Q: What surface of the target does this binder cover?

A: It covers a largely helical patch, with adjoining loops, on a bacterial DUF4911 domain-containing protein. The patch mixes leucines and tyrosines with acidic side chains.

Q: The binder is an antibody Fv, numbered sequentially along each chain. These are the starting sequences.

Target: METLKILYRIPSQYIAYLKTTIESYDGMAVVTTVDPQAALVELKVSPGCETLIHELLDHLTIYENIPLTRIVRPGPNQP

Starting design: VH: EVQLQQSGTVLARPGASVKMSCEASGYTSTRNFIHWVKQRPGQGLEWIGAIHPDAGVTSYIQKFKGKAKLTAVTSTTSVYMELSSLTNEDSAVYYCTLAEGLFLPLYWGQGTLVTVSA VL: EIVLTQSPVTLSVTPGDSVSLSCRASRDIRGVLHWFQQTSHESPRLLIKYASTLVSGIPSRFSGSGSGTDFTLSINSVETEDFGMYFCQQDFGPLLTFGGGTKLEIK

In silico complex, binder last:
Amino acid sequence: METLKILYRIPSQYIAYLKTTIESYDGMAVVTTVDPQAALVELKVSPGCETLIHELLDHLTIYENIPLTRIVRPGPNQP
Amino acid sequence: EVQLQQSGTVLARPGASVKMSCEASGYTSTRNFIHWVKQRPGQGLEWIGAIHPDAGVTSYIQKFKGKAKLTAVTSTTSVYMELSSLTNEDSAVYYCTLAEGLFLPLYWGQGTLVTVSA
Amino acid sequence: EIVLTQSPVTLSVTPGDSVSLSCRASRDIRGVLHWFQQTSHESPRLLIKYASTLVSGIPSRFSGSGSGTDFTLSINSVETEDFGMYFCQQDFGPLLTFGGGTKLEIK
């Protein structure tokens, strides 16, 4: 089954924390820095973990005050 | 109201393994993490780890990696914790708790007492 | 790992006294700090979530304050059912930790 790829903008100071937080859970997702200058990261989310990832990111934004902005792109061949 | 029912008291010998259960009843979503907490007699609370029953996702504190194993039966509200290579240090009450959201322990089971003695 | 240090370890009071319990985090955890009560022979009970939000059904004599590294649980006019253990807990990351606890006992 194909992994879901989700793109986010996050201030560069939080990128390492996001990676550590998400990757502390076995089999949930992998975080890759796409463009550190543009503060872009990509989450490769395991099948069945989509809702869980969104809940985790909401926790980070709501309670930890980490600004995250989902970047929505049309179609699978996105820049 | 959500209730968590845990399995009964275990008497075990050093070196053995024990598997205990935690089952949620009442209305609940199996999408929430079930967390496991250890409490030795007269001591504080120690987080062991958590499992998301639907996703099968687990996390453990380093101290309990290799000691505790969390599993779930897919599409149920039942989760299990197995403790291996038991020692006297494993004698404790073990709680399961269902989180509000991901991490906030809101509903607690009654605890499972494990006693390890020769 | 985020360490939570609770003080005092034991607090002896008479019913009717007002008390404050301290929890200090080893690093900034914003307001992601919760307080639990554990009276004799029972499972822990959530009292305060996110530093200062009183959980539904918990008496208003309980309140919480603080942010960053220093947090306080206050009990205004302690009642006999309040004696027991109090724990703070954080989830500012994926690894939850508890403080060592404060025992509230009758003088």
């Amino acid at each position: 089954m194909e992994t879901l790829k989700i793109l986010y903008r996050i201030p560069s100071q939080y990128i390492a924390y996001l990676k550590t937080t998400i990757e502390s859970y076995d089999g949930m997702a992998v975080v890759t820095t796409v463009d550190p200058q543009a503060a872009l990261v990509e989450l490769k989310v395991s099948p069945g973990c989509e809702t869980l990832i969104h809940e985790l990111l909401d926790h980070l934004t709501i309670y930890e005050n980490i600004p995250l902005t989902r970047i929505v792109r049309p179609g699978p061949n996105q820049p | 109201e959500v209730q968590l029912q845990q399995s009964g008291t275990v008497l075990a010998r050093p070196g053995a393994s024990v598997k205990m259960s935690c089952e949620a009843s009442g209305y609940t979503s199996t999408r929430n993490f079930i967390h496991w907490v250890k409490q030795r007699p007269g001591q504080g609370l120690e987080w062991i780890g958590a499992i998301h029953p639907d996703a099968g996702v687990t996390s453990y504190i380093q101290k309990f990696k290799g000691k505790a194993k969390l599993t779930a039966v897919t599409s149920t509200t039942s989760v299990y914790m197995e403790l291996s290579s038991l020692t006297n240090e494993d004698s404790a009450v073990y709680y399961c708790t269902l989180a509000e959201g991901l991490f906030l322990p809101l509903y607690w089971g009654q605890g499972t007492l494990v006693t390890v003695s020769a | 790992e985020i360490v939570l240090t609770q003080s005092p370890v034991t607090l002896s009071v008479t019913p009717g006294d007002s008390v404050s319990l301290s929890c200090r985090a080893s690093r900034d955890i914003r307001g992601v700090l919760h307080w639990f009560q554990q009276t004799s022979h029972e499972s822990p009970r959530l009292l305060i979530k996110y530093a200062s939000t009183l959980v539904s059904g918990i008496p208003s004599r309980f309140s919480g304050s603080g942010s960053g590294t220093d947090f306080t649980l206050s009990i205004n006019s302690v009642e006999t059912e309040d004696f027991g253990m109090y724990f703070c807990q954080q989830d500012f990351g994926p690894l939850l930790t508890f403080g060592g606890g404060t025992k509230l006992e009758i003088k």

Where do they meet?

A: The heavy-chain loops gather around target Y25, L52 and L56, while the light-chain loops reach target Y17, T21, Y63 and E64. Both chains meet target H59. All structures and binding effects here come from computation, not measurement.

Q: Would light-chain R30W, in CDR-L1, help or hurt the interaction?

A: It is predicted to hurt badly. The arginine rests against target E64 and hydrogen-bonds to its backbone. A rigid tryptophan may fit poorly there, but the variant cannot be placed reliably, so its contacts are unknown. The starting design stays.

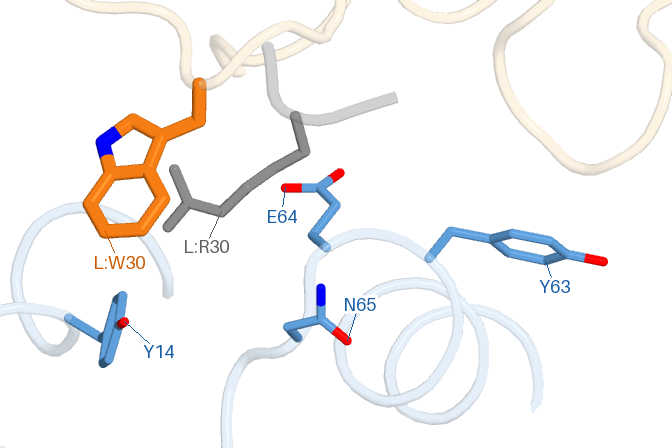
Light-chain R30W near target Y14, Y63, E64 and N65, with the old side chain gray, the new one orange and target residues blue. Only one of the repeated predictions is pictured each time, with dashes for its possible hydrogen bonds; the text goes by what most predictions agree on, which may be fewer bonds.

Q: Does the variant with heavy-chain F103L and light-chain D91E retain less affinity than the starting design?

A: Yes, it is predicted to retain less, so it is dropped. In CDR-H3, the phenylalanine lies against target Y25, L56 and H59, whereas leucine only grazes H59. In CDR-L3, glutamate keeps the backbone hydrogen bond to target H59 and adds packing against H59 and Y63. Nearby, light-chain R30 shifts away from target E64. Neither mutation can be blamed alone.

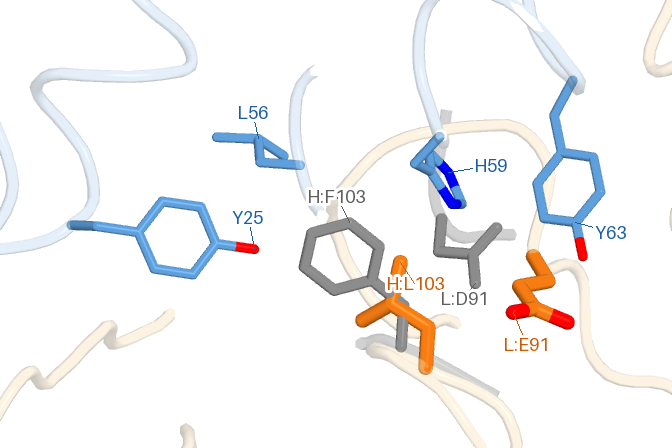
Heavy-chain F103L and light-chain D91E with target Y25, L56, H59 and Y63.

Q: Does heavy-chain F103P impair binding?

A: Yes, modelled binding is severely impaired, and the mutation is discarded. No dependable bound arrangement emerges. Proline removes the ring that meets target Y25, L56 and H59, and its constrained backbone may distort CDR-H3.

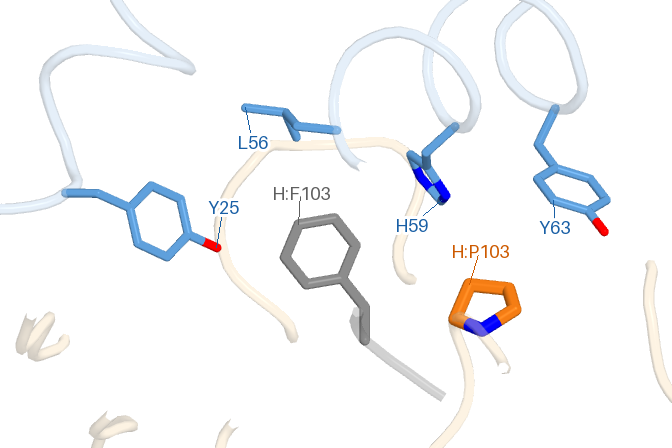
Heavy-chain F103P, laid onto the earlier design's pose, with target Y25, L56, H59 and Y63.

Q: Can you tell me whether heavy-chain S59K with light-chain Y50H damages the interface?

A: It is predicted to benefit binding, and this becomes the best design so far. In CDR-H2, serine hydrogen-bonds to the backbone of target S24 and touches Y25. The longer lysine hydrogen-bonds to S24 and lies against both. In CDR-L2, histidine keeps the tyrosine's contact with target Y63. The lysine's extra reach may help, but the two effects are not separated.

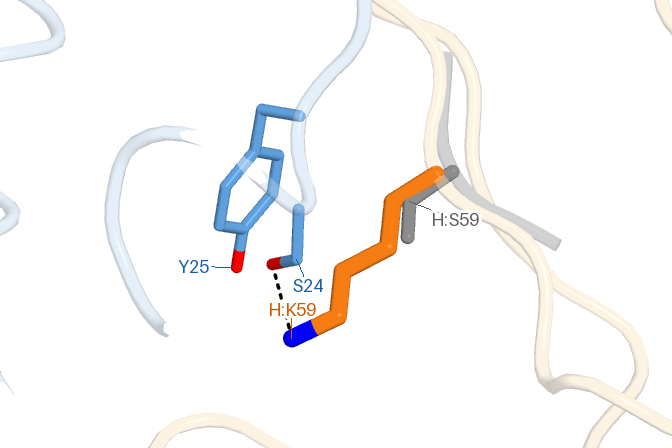
Heavy-chain S59K with target S24 and Y25.

Q: Does adding heavy-chain F103L and light-chain F92M make the binder stick better?

A: Yes, predicted binding improves, and both are carried forward. Leucine keeps contact with target H59 but gives up L56. Methionine, in CDR-L3, sits against target E64 as phenylalanine does, and light-chain H50 gains a hydrogen bond to target Y63. Heavy-chain F103L has now appeared in both a losing and a winning pair, which suggests that the accompanying mutations matter.

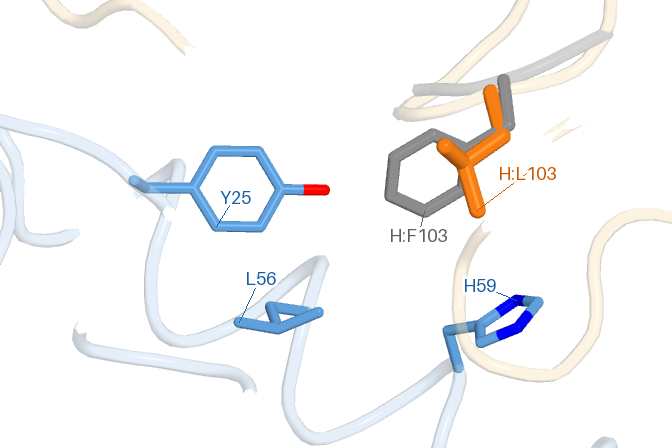
Heavy-chain F103L with target Y25, L56 and H59.

Q: Does light-chain G31I raise, lower or preserve binding?

A: It roughly preserves computed binding and is not adopted. Neither residue makes lasting contact with the target from this CDR-L1 position, which may explain the tolerance.

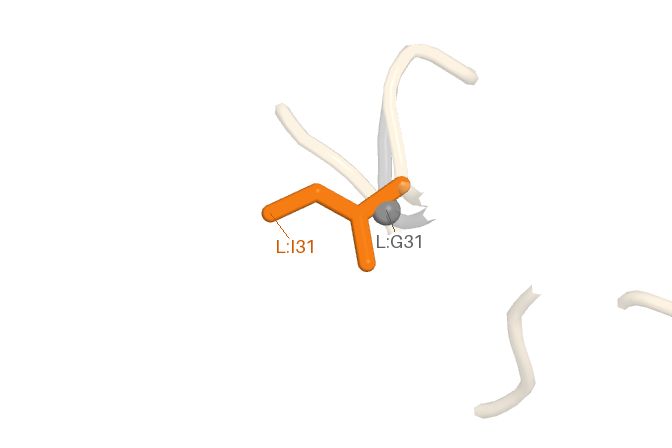
Light-chain G31I, with no target residue close enough to be drawn.

Q: Would heavy-chain G101L help or hurt?

A: It is expected to hurt, so glycine stays. Either residue only brushes target E55, while light-chain H50 loses its hydrogen bond to target Y63. The local contacts explain little, though CDR-H3 may need glycine's flexibility.

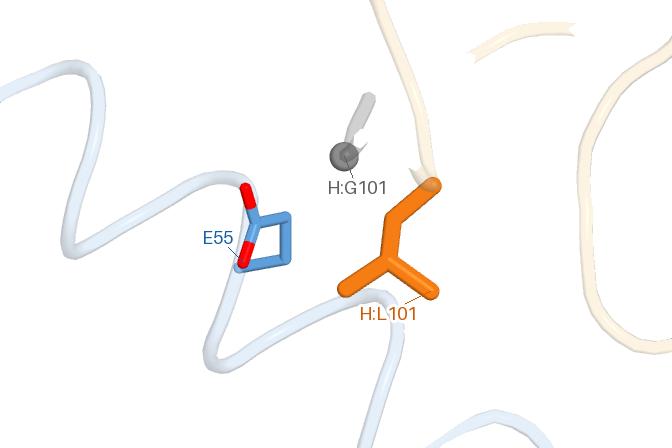
Heavy-chain G101L with target E55.

Q: Does the light-chain D91N variant retain less affinity than the best design so far?

A: No, it is predicted to hold more, and it becomes the best design so far. The backbone hydrogen bond to target H59 persists. Light-chain P94 gains packing against that histidine as heavy-chain L103 loses it, and light-chain H50 loses its bond to target Y63. These exchanges do not clearly explain the gain. Removing a negative charge near an acidic surface plausibly helps, consistent with the earlier decline in the pair containing glutamate here.

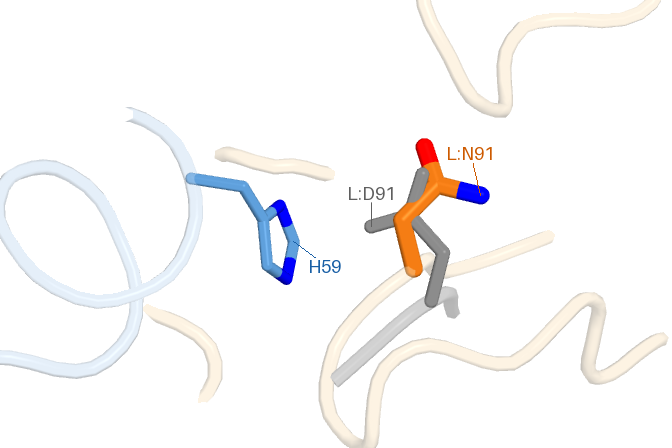
Light-chain D91N with target H59.

Q: Does heavy-chain A55S with light-chain L96F impair binding?

A: No, predicted binding is about the same, and neither is kept. In CDR-H2, alanine skims target G48, C49 and L52, and serine skims the last two. In CDR-L3, leucine has no stable contact, and phenylalanine only just reaches target Y25. Both positions seem peripheral.

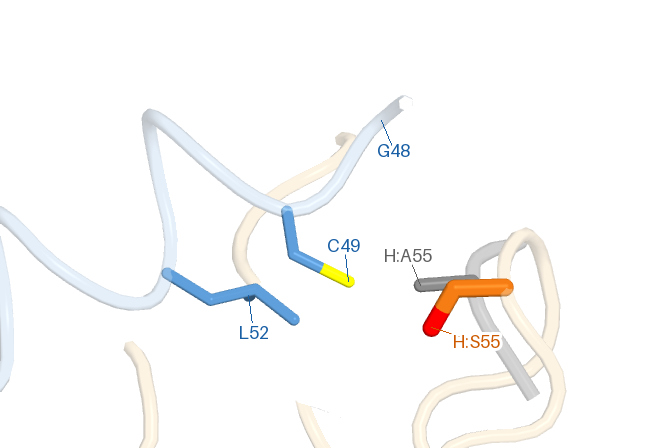
Heavy-chain A55S with target G48, C49 and L52.

Q: Does heavy-chain T58H with light-chain M92R damage the interface?

A: Yes, binding is predicted to suffer greatly, and the pair is dropped. Histidine keeps the threonine's backbone hydrogen bond to target D26, adding another hydrogen bond and packing. Arginine keeps the contact with target E64 and adds a salt bridge. These apparent gains do not explain the result, although burying polar groups can cost more than their new bonds repay.

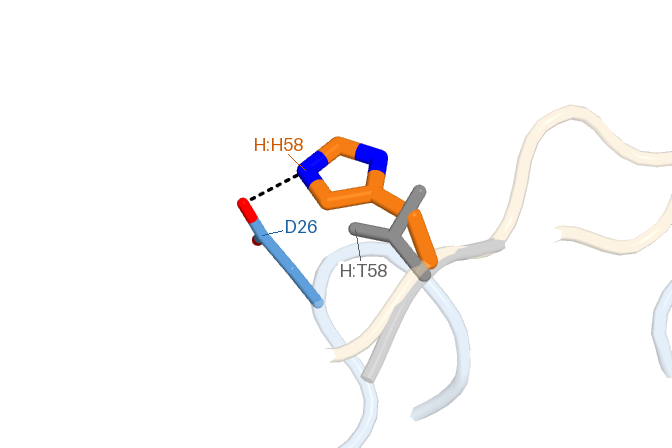
Heavy-chain T58H with target D26.

Q: Do heavy-chain L102G and L103F together make the binder stick better?

A: No, they make modelled binding far worse, so both leucines stay. Glycine loses the leucine's contact with target L56, while the restored phenylalanine settles against target L56 and H59. Losing a hydrophobic side chain and loosening CDR-H3 may outweigh that packing, but neither mutation is tested alone.

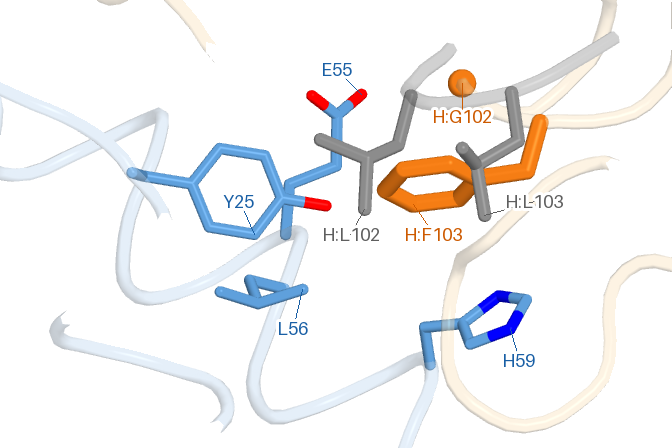
Heavy-chain L102G and L103F with target Y25, E55, L56 and H59.

Q: On the current design, does light-chain G31I raise, lower or preserve binding?

A: It again roughly preserves predicted binding and is left out. Light-chain R30 gains a hydrogen bond to the backbone of target Y63, but isoleucine, like glycine, finds no steady partner.

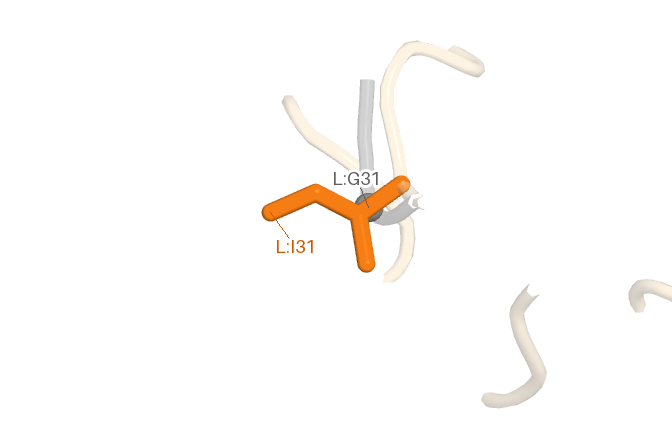
Light-chain G31I, with no target residue near enough to show.

Q: Would heavy-chain K59R with light-chain G93Y help or hurt?

A: The pair is predicted to hurt greatly and is set aside. Arginine keeps the lysine's contacts and adds a hydrogen bond to target Y25. In CDR-L3, the glycine backbone hydrogen-bonds to target Y17 and E64, whereas tyrosine merely leans on Y17. Losing those bonds is a plausible cause, though arginine may contribute.

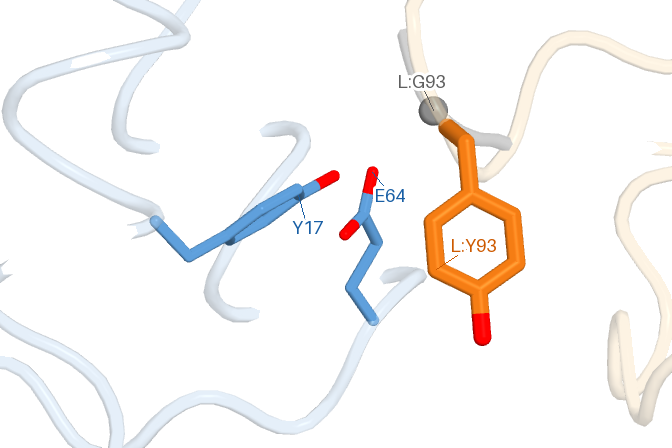
Light-chain G93Y with target Y17 and E64.

Q: Does the variant with light-chain R30F and P94Y retain less affinity than the best design so far?

A: Yes, its computed affinity is far lower, and it is rejected. Arginine's packing against target N65 gives way to a glancing contact between phenylalanine and target Y63. Proline meets target T21 and H59, while tyrosine also reaches Y25, L56 and L60 and hydrogen-bonds to the L56 backbone. The wider contact may not make up for losing the arginine or proline's shaping of CDR-L3.

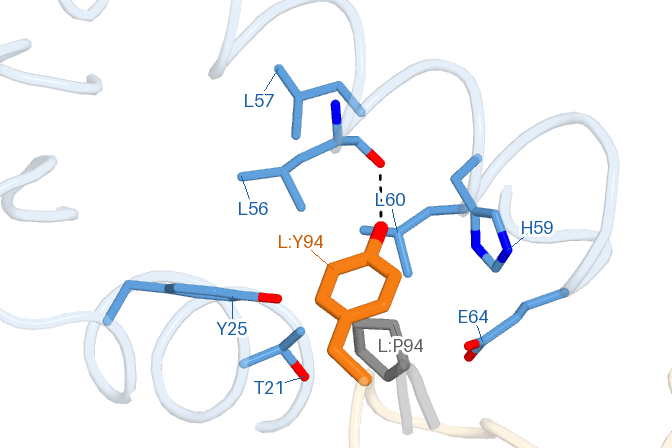
Light-chain P94Y among target residues including T21, Y25, L56, H59 and L60.

Q: Does heavy-chain G101R with light-chain G93V impair binding?

A: Yes, predicted binding is severely impaired, and both glycines stay. The heavy-chain glycine has no steady contact, while the light-chain one bonds through its backbone to target Y17 and E64. The variant has no trustworthy placement, but side chains at either position may disturb loop shape, in line with the earlier replacements.

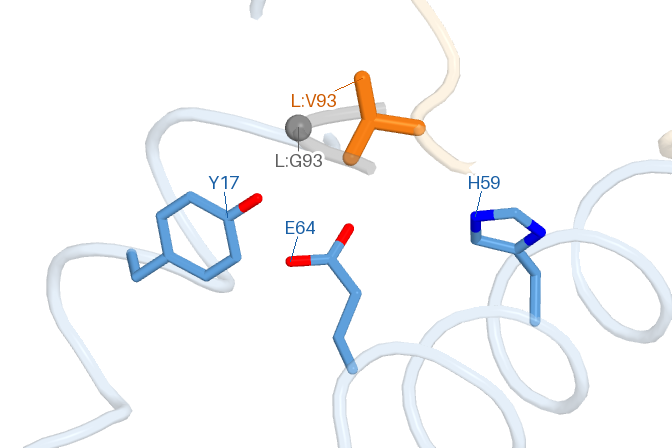
Light-chain G93V with target Y17, H59 and E64.

Q: Can you tell me whether light-chain R30Y damages the interface?

A: Binding is expected to suffer, so arginine stays. Tyrosine keeps the contact with target N65 and adds one with E64, but it lacks a positive charge. A preference for that charge near target E64 would fit the tryptophan and phenylalanine variants too.

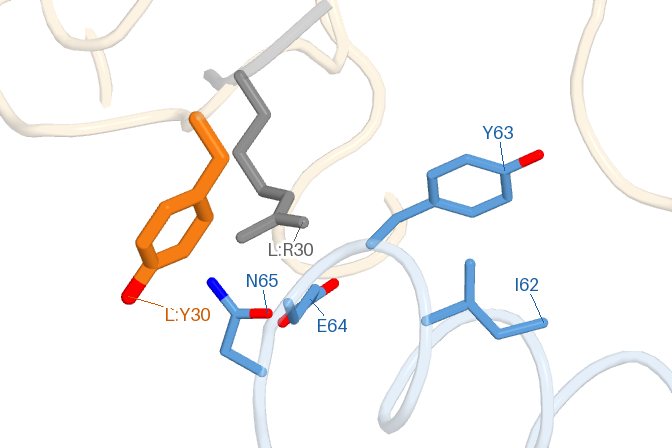
Light-chain R30Y with target I62, Y63, E64 and N65.

Q: Which design comes out best overall?

A: It is the one carrying heavy-chain S59K and F103L with light-chain Y50H, D91N and F92M. Its predicted binding is far better than the starting design's, with moderate confidence in the modelled interface.

Final design: VH: EVQLQQSGTVLARPGASVKMSCEASGYTSTRNFIHWVKQRPGQGLEWIGAIHPDAGVTKYIQKFKGKAKLTAVTSTTSVYMELSSLTNEDSAVYYCTLAEGLLLPLYWGQGTLVTVSA VL: EIVLTQSPVTLSVTPGDSVSLSCRASRDIRGVLHWFQQTSHESPRLLIKHASTLVSGIPSRFSGSGSGTDFTLSINSVETEDFGMYFCQQNMGPLLTFGGGTKLEIK

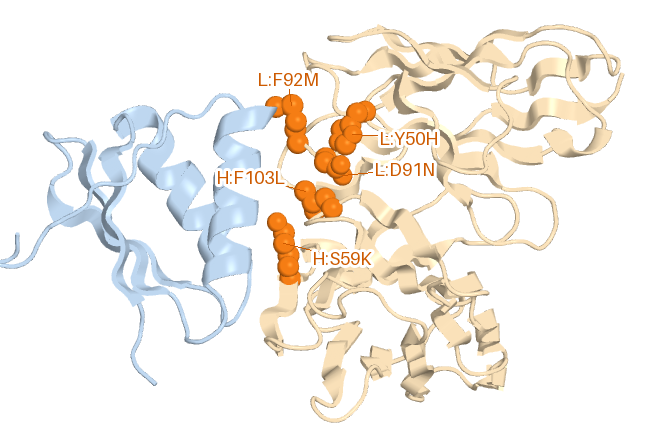
The whole final complex, with the target pale blue, the binder pale orange and side chains that differ from the start as orange spheres.

Q: What does this target want from a binder?

A: The favored design covers target Y25, M28 and L52 with heavy-chain F33, H52 and V57, and target Y63 with light-chain V32, though none of these is varied. Heavy-chain T58 pairs its backbone with target D26, and heavy-chain L102 gives hydrophobic cover to target L56. The predictions favor neutral asparagine at light-chain 91, positive arginine at light-chain 30 and glycine at heavy-chain 101, each supported by a single mutation.

Paired mutations give less direct support to lysine at heavy-chain 59 with histidine at light-chain 50, and to leucine at heavy-chain 103 with methionine at light-chain 92. They also favor keeping compact light-chain G93 and P94 against target Y17, T21, H59 and E64. The predictions disfavor aromatics at light-chain 30, proline at heavy-chain 103 and bulk at heavy-chain 101 or light-chain 93 and 94, even where a larger side chain touches more of the target.